The surface covered by the starting nanobody was a mostly helical face of a MADF domain-containing protein from Acanthoscelides obtectus, where acidic and hydrophobic side chains lay close together beside a short polar loop. All structures and effects described here were predicted by a model, and none was tested by experiment.

Target sequence: MSTENLIELVEMHPSIWNKSCEQYKDRYEKEKAWIEIARRIFQDWDTLGKKERNKKLDALKKKWKNINDSLRKYLDTRSGDAAKKRNMYTLRP

Starting nanobody: QVQLQESGGGLVQAGGSLRLSCAVSGIIFSSATMYWYRQAPGKQRELVAIILISGRTNYADSAKGRFTISRDNTKNTVYLQMDNLKPEDTAVYYCNAFRFLESYWGQGTQVTVSS

Computed backbone of the complex, before any changes:
Amino acid sequence: MSTENLIELVEMHPSIWNKSCEQYKDRYEKEKAWIEIARRIFQDWDTLGKKERNKKLDALKKKWKNINDSLRKYLDTRSGDAAKKRNMYTLRP
Amino acid sequence: QVQLQESGGGLVQAGGSLRLSCAVSGIIFSSATMYWYRQAPGKQRELVAIILISGRTNYADSAKGRFTISRDNTKNTVYLQMDNLKPEDTAVYYCNAFRFLESYWGQGTQVTVSS
């Protein structure tokens, strides 16, 4: 699963990241969003048991956190919008 | 300063059409994912449509088949074409930009659909 694919899926679910959105404060809306992302990423999702589903959800959330941390670190050491754009597309998990 | 300016709202009869525009300045527009939200009185602000920097789109169920989001990167503008409008579409419509973990909002434009 590519970093770019995960970023696009998260951008389609503002409840995960948009602090100005009421759904951001709603834990059920956030969890629903992560389940939809997982269903798109893992083709065998519907055949998994609860433990394995939770394990995959935790892995996705952790990967997203790592992407955020890496991007924030990069932005803290850079200036200019053009640099930020290029680096966002080339970030690695 | 980042600015998002919505326009194109107004009063329209049910079954009619409107096209909303949102002009964006102060960021590199082509690197921002653009969203339309709406908020009716007494309701939570809800997502209506998304257009990614790739041009891929997604819609809320209430908008599918009636609304079309598009963007023109040469004019730094995102659009929402709204067709077959219903009184339930009455709301303030907001554009929203997301770029590099930052979110920016417009002031909103009122859409009123009369029966």

Residues were numbered sequentially along each chain, not by an antibody scheme. In the binder's CDR1, Thr33 hydrogen-bonded to target Glu11, while Tyr35 bonded to the backbone of that glutamate and lay against it and target Pro14 and Trp17. In CDR2, Ile50 and Leu52 covered target Met12, Leu52 also met target Glu8, and Arg56 formed a salt bridge with Glu8. In CDR3, Phe98 rested on target Glu11 and Trp17, and Leu101 on target Asn68, Leu71 and Arg72. Framework residues Gln44, Leu47 and Trp105 contacted target Glu22, Pro14 and Ser20, respectively. Each round introduced mutations into the parent, the best binder up to that point, and was judged against it.

Round 1 introduced I53L+R56V+F98W. Binder Ile53 had no stable contact, Arg56 paired with target Glu8 near the like-charged Arg40, and Phe98 lay on target Glu11 and Trp17. The variant ranked worse and could not be placed reliably on the target. Loss of the salt bridge or the bulk of tryptophan may have been responsible.

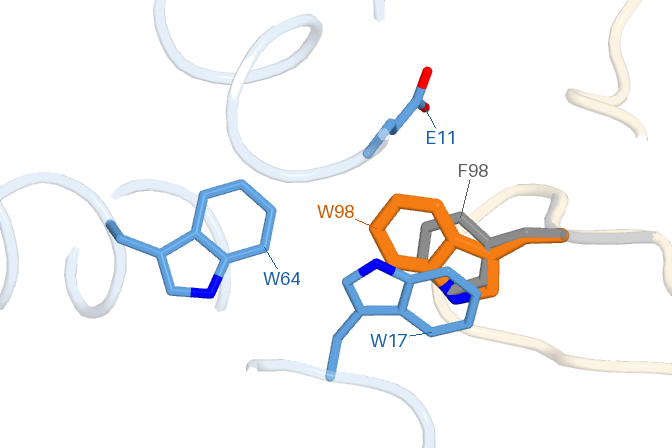
F98W overlaid on the parent's pose, with the old side chain in gray, the new one in orange, and target Glu11, Trp17 and Trp64 in blue. Here and below, any dashes link polar atoms that lie close in one sampled model; only those that persist from model to model count as bonds in the text.

In round 2, R56K+F100Y altered the same arginine and binder Phe100, which grazed target Leu71 and Leu75. Predicted binding was essentially unchanged, and the parent was kept. In a shifted pose, Lys56 preserved the salt bridge to target Glu8 and Tyr100 rested on target Leu75, suggesting that both conservative replacements could fill the old roles.

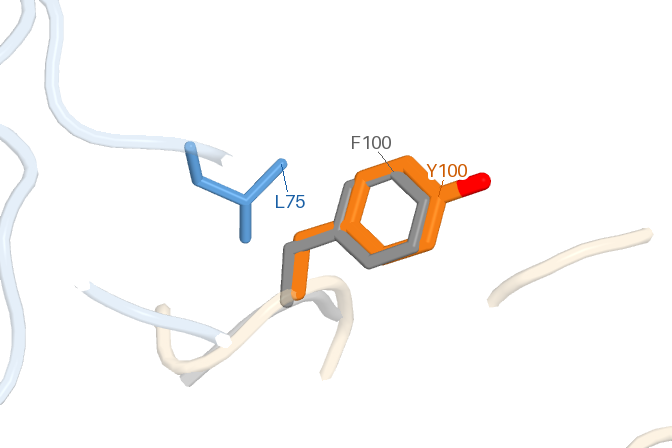
F100Y beside target Leu75, with the parent laid onto the new pose.

Round 3, N96T+F98L, changed binder Asn96, in slight contact with target Trp17 and Asn18, and the ring covering target Glu11 and Trp17. This design was predicted to bind worse. Its placement was uncertain, so the effect of losing the ring could not be separated from that of adding a branched threonine nearby.

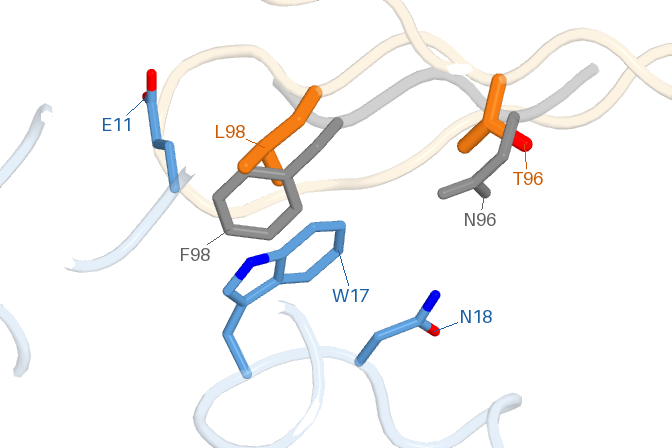
N96T+F98L with target Glu11, Trp17 and Asn18.

Round 4 combined F100Q+S103L. Binder Phe100 had brushed target Leu71 and Leu75, and Ser103 had brushed target Trp17 and Asn18. Predicted binding was reduced, and no dependable pose emerged. A polar amide near leucines and a hydrophobic group near an asparagine may each have been mismatched.

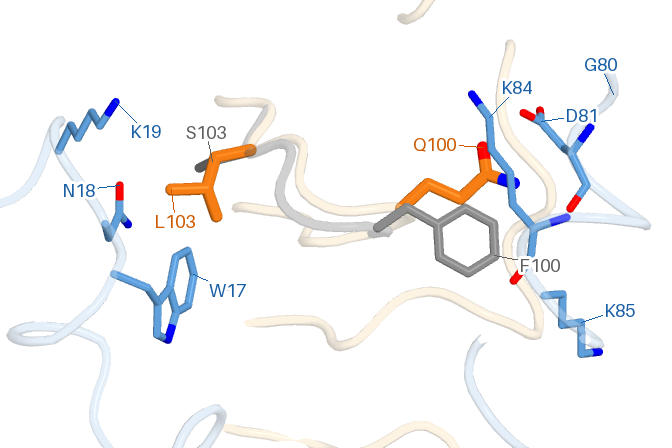
F100Q+S103L overlaid on the parent's pose, with target residues including Trp17, Asn18 and Lys84.

In round 5, S31Q+I50Y+F100D replaced binder Ser31, which had no regular partner, Ile50 on target Met12, and Phe100 at the edge of target Leu71 and Leu75. The result ranked worse. The model did not settle on a binding mode, perhaps because tyrosine crowded the methionine or aspartate brought charge to a nonpolar patch.

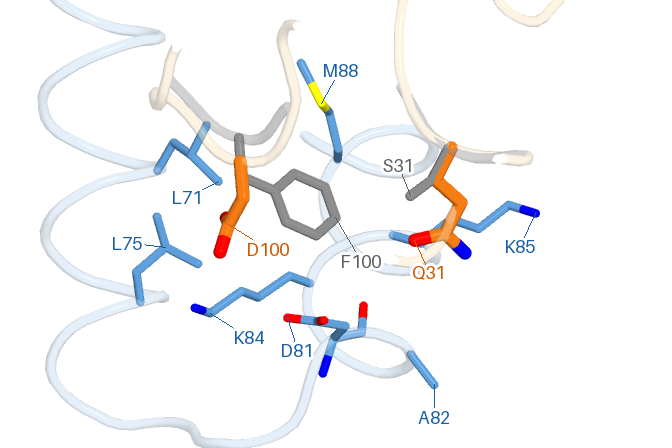
S31Q+F100D overlaid on the parent's pose, with target residues including Leu71, Leu75 and Met88.

Round 6 made I53K+S103Q, at binder Ile53, which lacked a lasting contact, and Ser103, which only just reached target Trp17 and Asn18. The variant was predicted to bind better and became the parent. Gln103 packed against Trp17 and hydrogen-bonded to Asn18, whereas Lys53 found no steady partner. The pose shifted, bringing binder Thr33 against target Glu11 and Ile50 against target Pro14, while Trp105 lost its hydrogen bond to target Ser20. The longer reach of glutamine was a plausible source of the gain, although it was not tested alone.

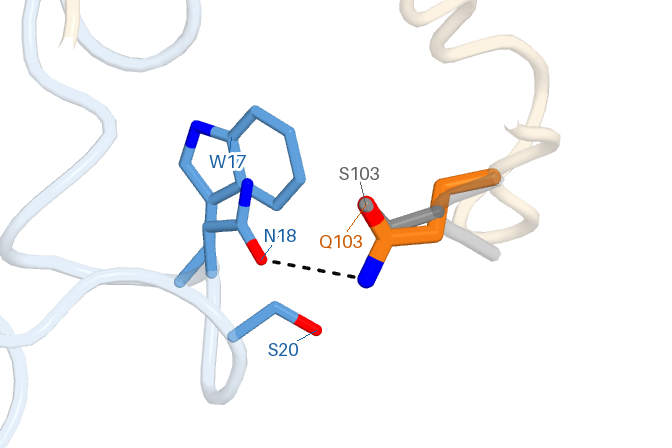
S103Q with target Trp17, Asn18 and Ser20.

Round 7, I28Y+L52F, placed aromatic rings at binder Ile28, which made no consistent contact, and Leu52, which lay on target Glu8 and Met12. It ranked worse than the new parent and gave no trustworthy pose. Phenylalanine may have fitted the helix surface less well than the smaller leucine.

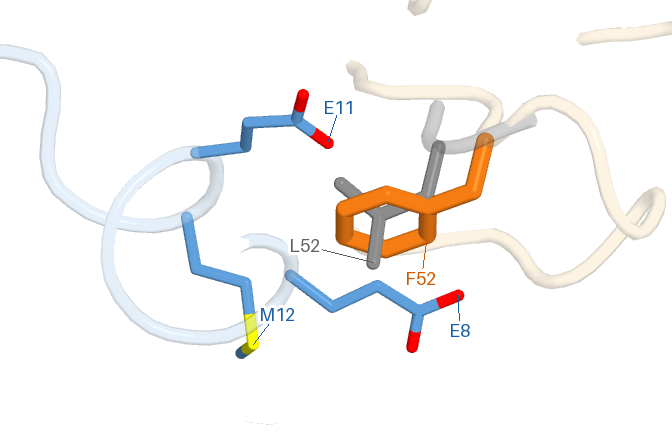
L52F with target Glu8, Glu11 and Met12.

S54L+R99D followed in round 8. Binder Ser54 had lightly touched target Glu8, and Arg99 had no stable partner. Predicted binding was reduced, with the complex poorly defined. Leucine offered nothing to a carboxylate, and the charge reversal may have been unfavorable near an acidic surface.

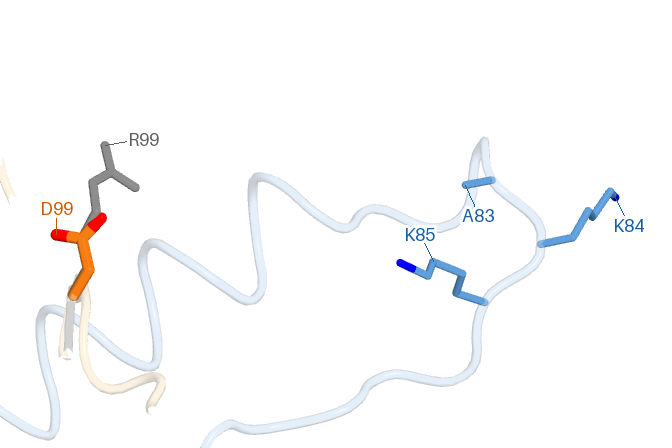
R99D with target Ala83, Lys84 and Lys85.

Round 9 tested F100I+Y104F, where binder Phe100 skimmed target Leu75 and Tyr104 had no persistent contact. The variant ranked about level with the parent and was not adopted. Ile100 packed against Leu75 and Phe104 remained unengaged, suggesting that position 100 did not need an aromatic ring.

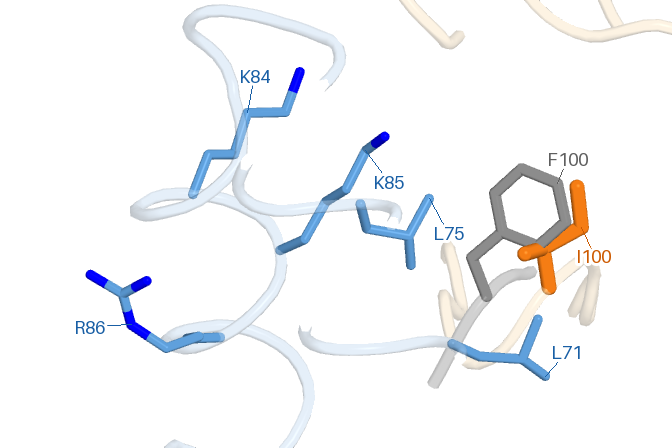
F100I with target residues including Leu71 and Leu75.

In round 10, Y35F+R56Y changed binder Tyr35, which bonded to the backbone of target Glu11 and lay on Pro14 and Trp17, and Arg56, now against target Met12 and near Arg40. The design was predicted to bind far worse and could not be positioned with confidence. Removing the tyrosine hydroxyl ruled out its hydrogen bond, a likely cost, though the loss of arginine may have contributed.

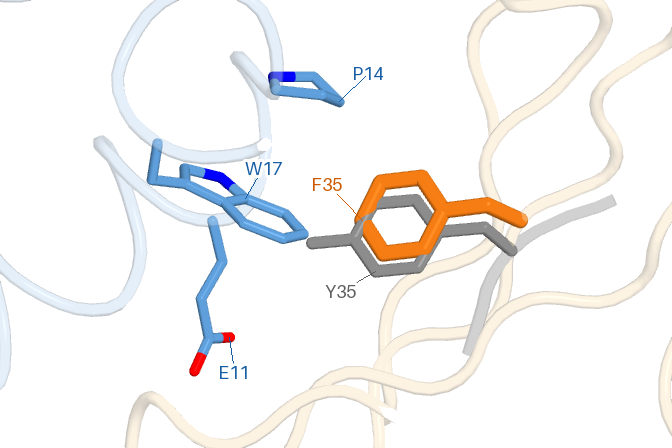
Y35F with target Glu11, Pro14 and Trp17.

Round 11 paired I50Y+R99G. Binder Ile50 had sat on target Met12 and Pro14, while Arg99 still lacked a steady contact. This variant ranked far worse, without a credible pose. As in round 5, tyrosine may have been too large for position 50, and glycine could also have loosened CDR3.

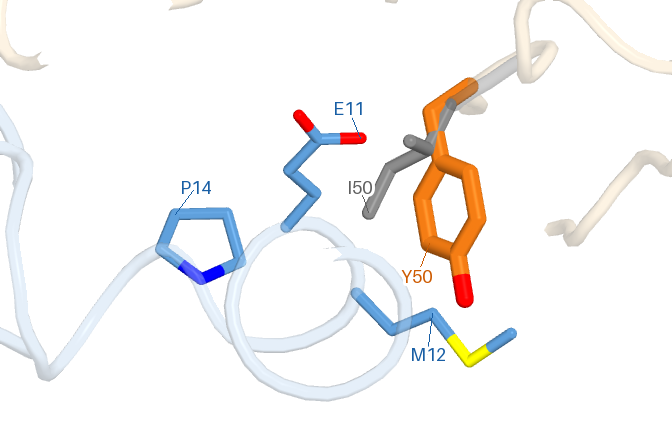
I50Y with target Glu11, Met12 and Pro14.

Round 12, L52K+E102P, replaced binder Leu52, on target Glu8 and Met12, and Glu102, in marginal contact with target Leu75. Predicted binding was greatly reduced. No reliable structure showed why, but lysine may have covered the methionine poorly, or proline may have distorted the loop.

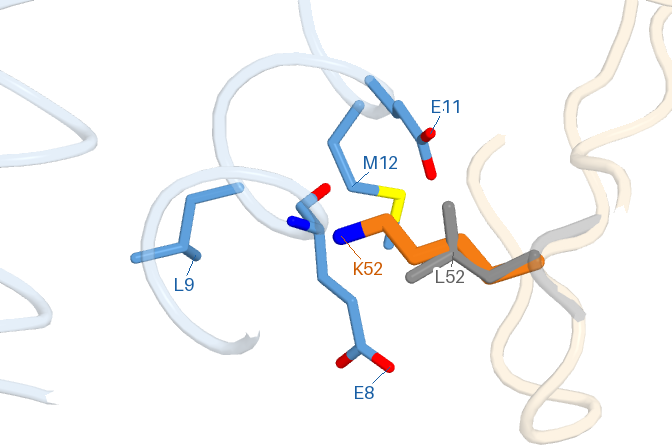
L52K overlaid on the parent's pose, with target Glu8, Leu9, Glu11 and Met12.

In round 13, T57S+F98D altered binder Thr57, which grazed target Met12, and Phe98, on target Glu11 and Trp17. The variant ranked far worse, and its orientation was unresolved. Aspartate would have put a negative charge beside the glutamate and withdrawn hydrophobic cover from the tryptophan, making it the likelier cause.

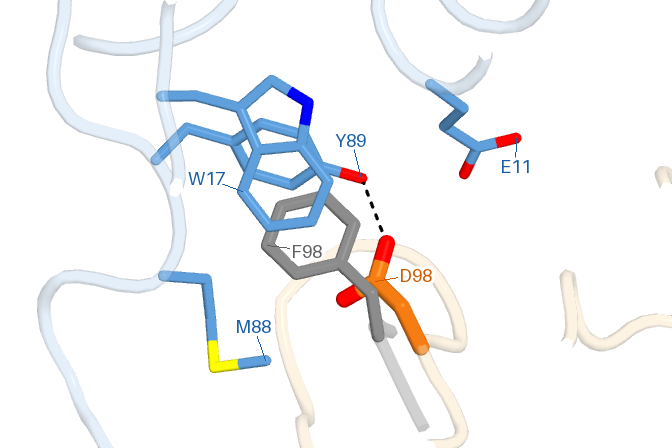
F98D with target Glu11, Trp17, Met88 and Tyr89.

Round 14 introduced S54K+Y104W, at binder Ser54, on the fringe of target Glu8, and Tyr104, which had no regular partner. Predicted binding was improved, and both mutations were carried forward. Lys54 formed a salt bridge with Glu8, Trp104 made no stable contact, and binder Ile50 lost its packing against target Pro14. Charge complementarity was the simplest explanation, although an indirect effect of the tryptophan remained possible.

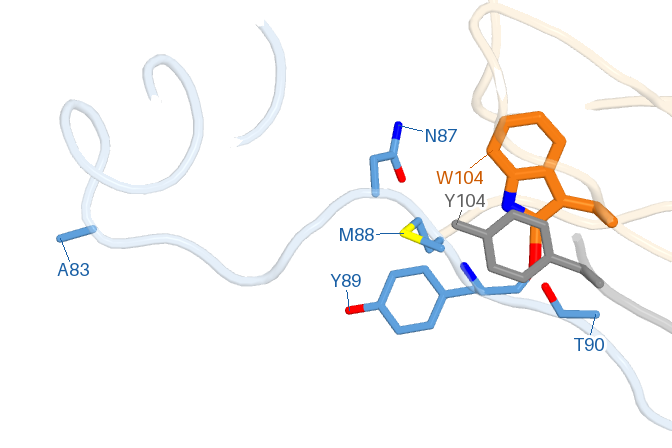
Y104W with target residues including Asn87, Met88 and Tyr89.

Round 15 made G26A+R56M. Binder Gly26 had faint contact with target Asn87, and Arg56 lay on target Met12 close to Arg40. The design was predicted to bind worse. Ala26 had no lasting contact, and Met56 scarcely reached Met12. Any relief of repulsion from Arg40 was apparently outweighed, perhaps by lost packing, lost positive charge or the stiffer backbone at position 26.

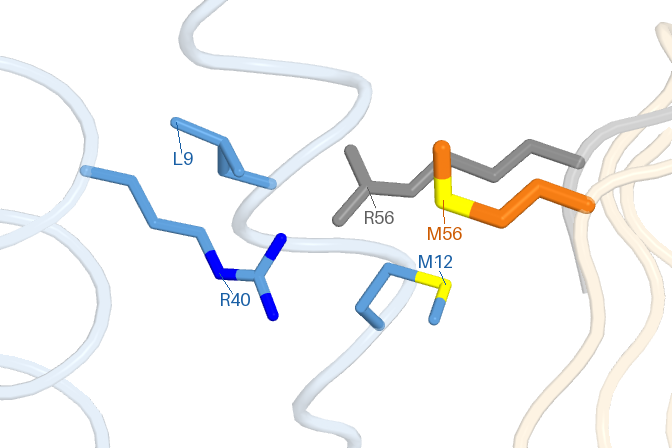
R56M with target Leu9, Met12 and Arg40.

In round 16, T33S+F100L trimmed binder Thr33, which both bonded to and packed against target Glu11, and Phe100, which brushed target Leu71 and Leu75. The variant ranked better and became the parent. Ser33 kept the hydrogen bond, and Leu100 only grazed Leu71. Target Glu11 also gained packing from binder Leu52 and a salt bridge from Lys53, so the smaller side chains may have let CDR2 settle closer.

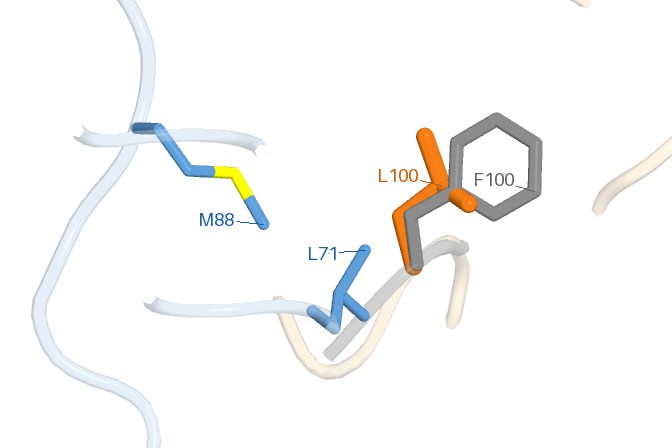
F100L with target Leu71 and Met88.

Round 17 combined Y35V+F98G+E102K. Binder Tyr35 had engaged the backbone of target Glu11 along with Pro14 and Trp17, Phe98 had covered Glu11 and Trp17, and Glu102 now lay on target Met88 and Tyr89. Predicted binding was sharply reduced, with no convincing pose. Removing both rings probably stripped much of the packing around Trp17, as well as the backbone hydrogen bond.

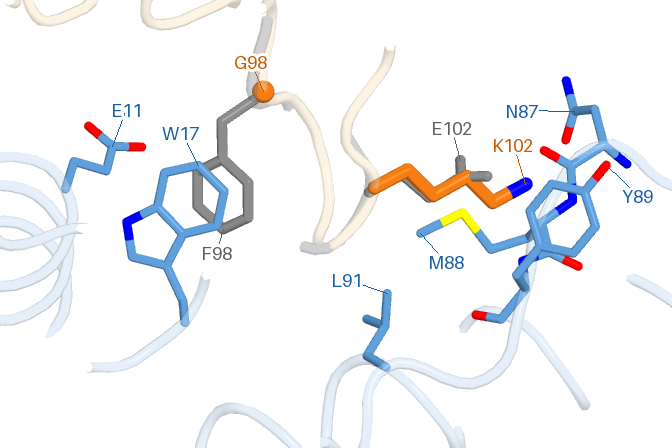
F98G+E102K overlaid on the parent's pose, with target residues including Glu11, Trp17, Met88 and Tyr89.

Round 18 combined F98V+L101F+E102L. Binder Phe98 had covered target Glu11 and Trp17, Leu101 had contacted target Trp64, Asn68, Leu71 and Leu91, and Glu102 had rested on target Met88 and Tyr89. The design was predicted to bind better and replaced the parent. Val98 stayed on Trp17, Leu102 packed against target Leu75, and Phe101 lay among target Ile7, Val10, Glu11, Trp17, Trp64 and Leu71. Binder Gln103 lost its packing on Trp17, and the intermittent hydrogen bond from Trp105 to target Ser20 was lost again. The small valine may have made room for the new ring to enter this largely hydrophobic pocket, but no mutation was isolated.

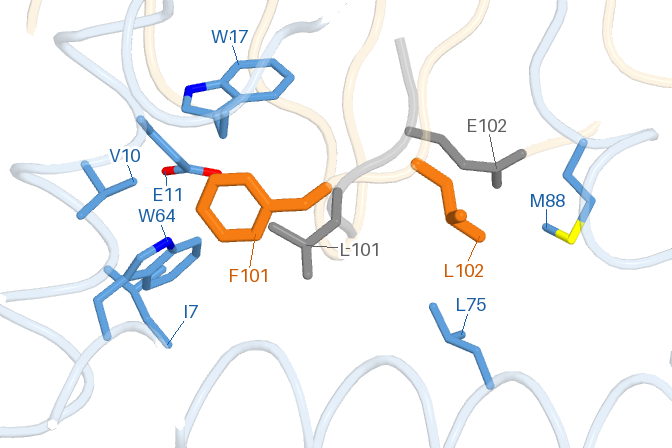
L101F+E102L with target residues including Ile7, Val10, Trp17, Trp64 and Leu75.

Round 19, S33T+R56K, changed binder Ser33, hydrogen-bonded to target Glu11, and Arg56, near target Arg40. Predicted binding was about the same, so the parent stood. Thr33 retained the bond, Lys56 lay on target Met12 while still near Arg40, and binder Leu52 lost its packing on Glu11. Preserving the hydroxyl and the charge was apparently sufficient.

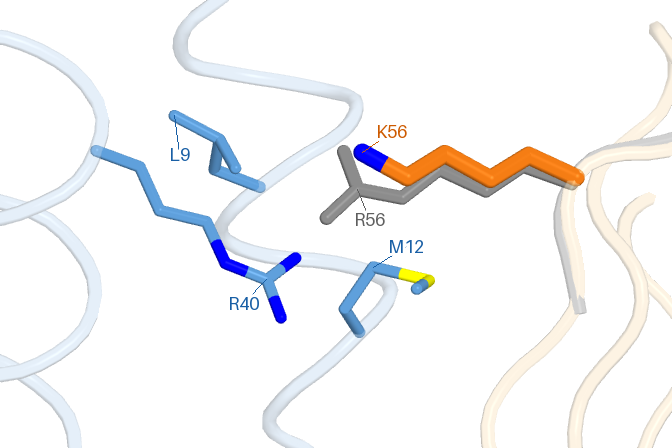
R56K with target Leu9, Met12 and Arg40.

The best design overall came from round 18. It carried T33S+I53K+S54K+F98V+F100L+L101F+E102L+S103Q+Y104W, ranked far better than the starting nanobody and had a confidently predicted interface.

Final sequence: QVQLQESGGGLVQAGGSLRLSCAVSGIIFSSASMYWYRQAPGKQRELVAIILKKGRTNYADSAKGRFTISRDNTKNTVYLQMDNLKPEDTAVYYCNAVRLFLQWWGQGTQVTVSS

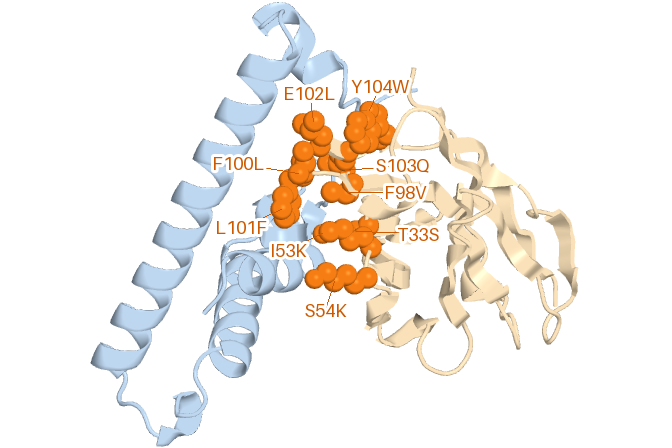
The final complex, with the target in pale blue, the binder in pale orange and the side chains that differ from the start as orange spheres.

Taken together, the predictions favored a hydrophobic center bordered by hydrogen bonds and positive charge, though mutations always came in groups and individual roles remained inferences. At the center, binder Phe101 filled the pocket by target Trp17 and Trp64, supported by a compact Val98 and by Leu102 on target Leu75. Around it, the preferred binder residues were tyrosine at 35 for the backbone of target Glu11, serine or threonine at 33 for the same glutamate, and glutamine at 103, which joined framework Tyr37 in bonding to target Asn18. In CDR2, aliphatic Ile50 and Leu52 suited target Met12, while Lys53 and Lys54 both ended in salt bridges to target Glu4, with Lys54 also reaching Glu8. Arginine or lysine was favored at binder position 56 despite the nearby target Arg40, a preference the contacts did not fully explain.

The predictions weighed against designs that replaced binder Tyr35, put aromatic rings at 50 or 52 or lysine at 52, or placed glutamine or aspartate at 100. Those lacking Arg99 also ranked worse, for no reason evident in the contacts. Position 98 called for particular care: variants with tryptophan, leucine, aspartate or glycine all lost ground, and valine was seen only together with Phe101 and Leu102, so the model's preference was for that arrangement as a whole.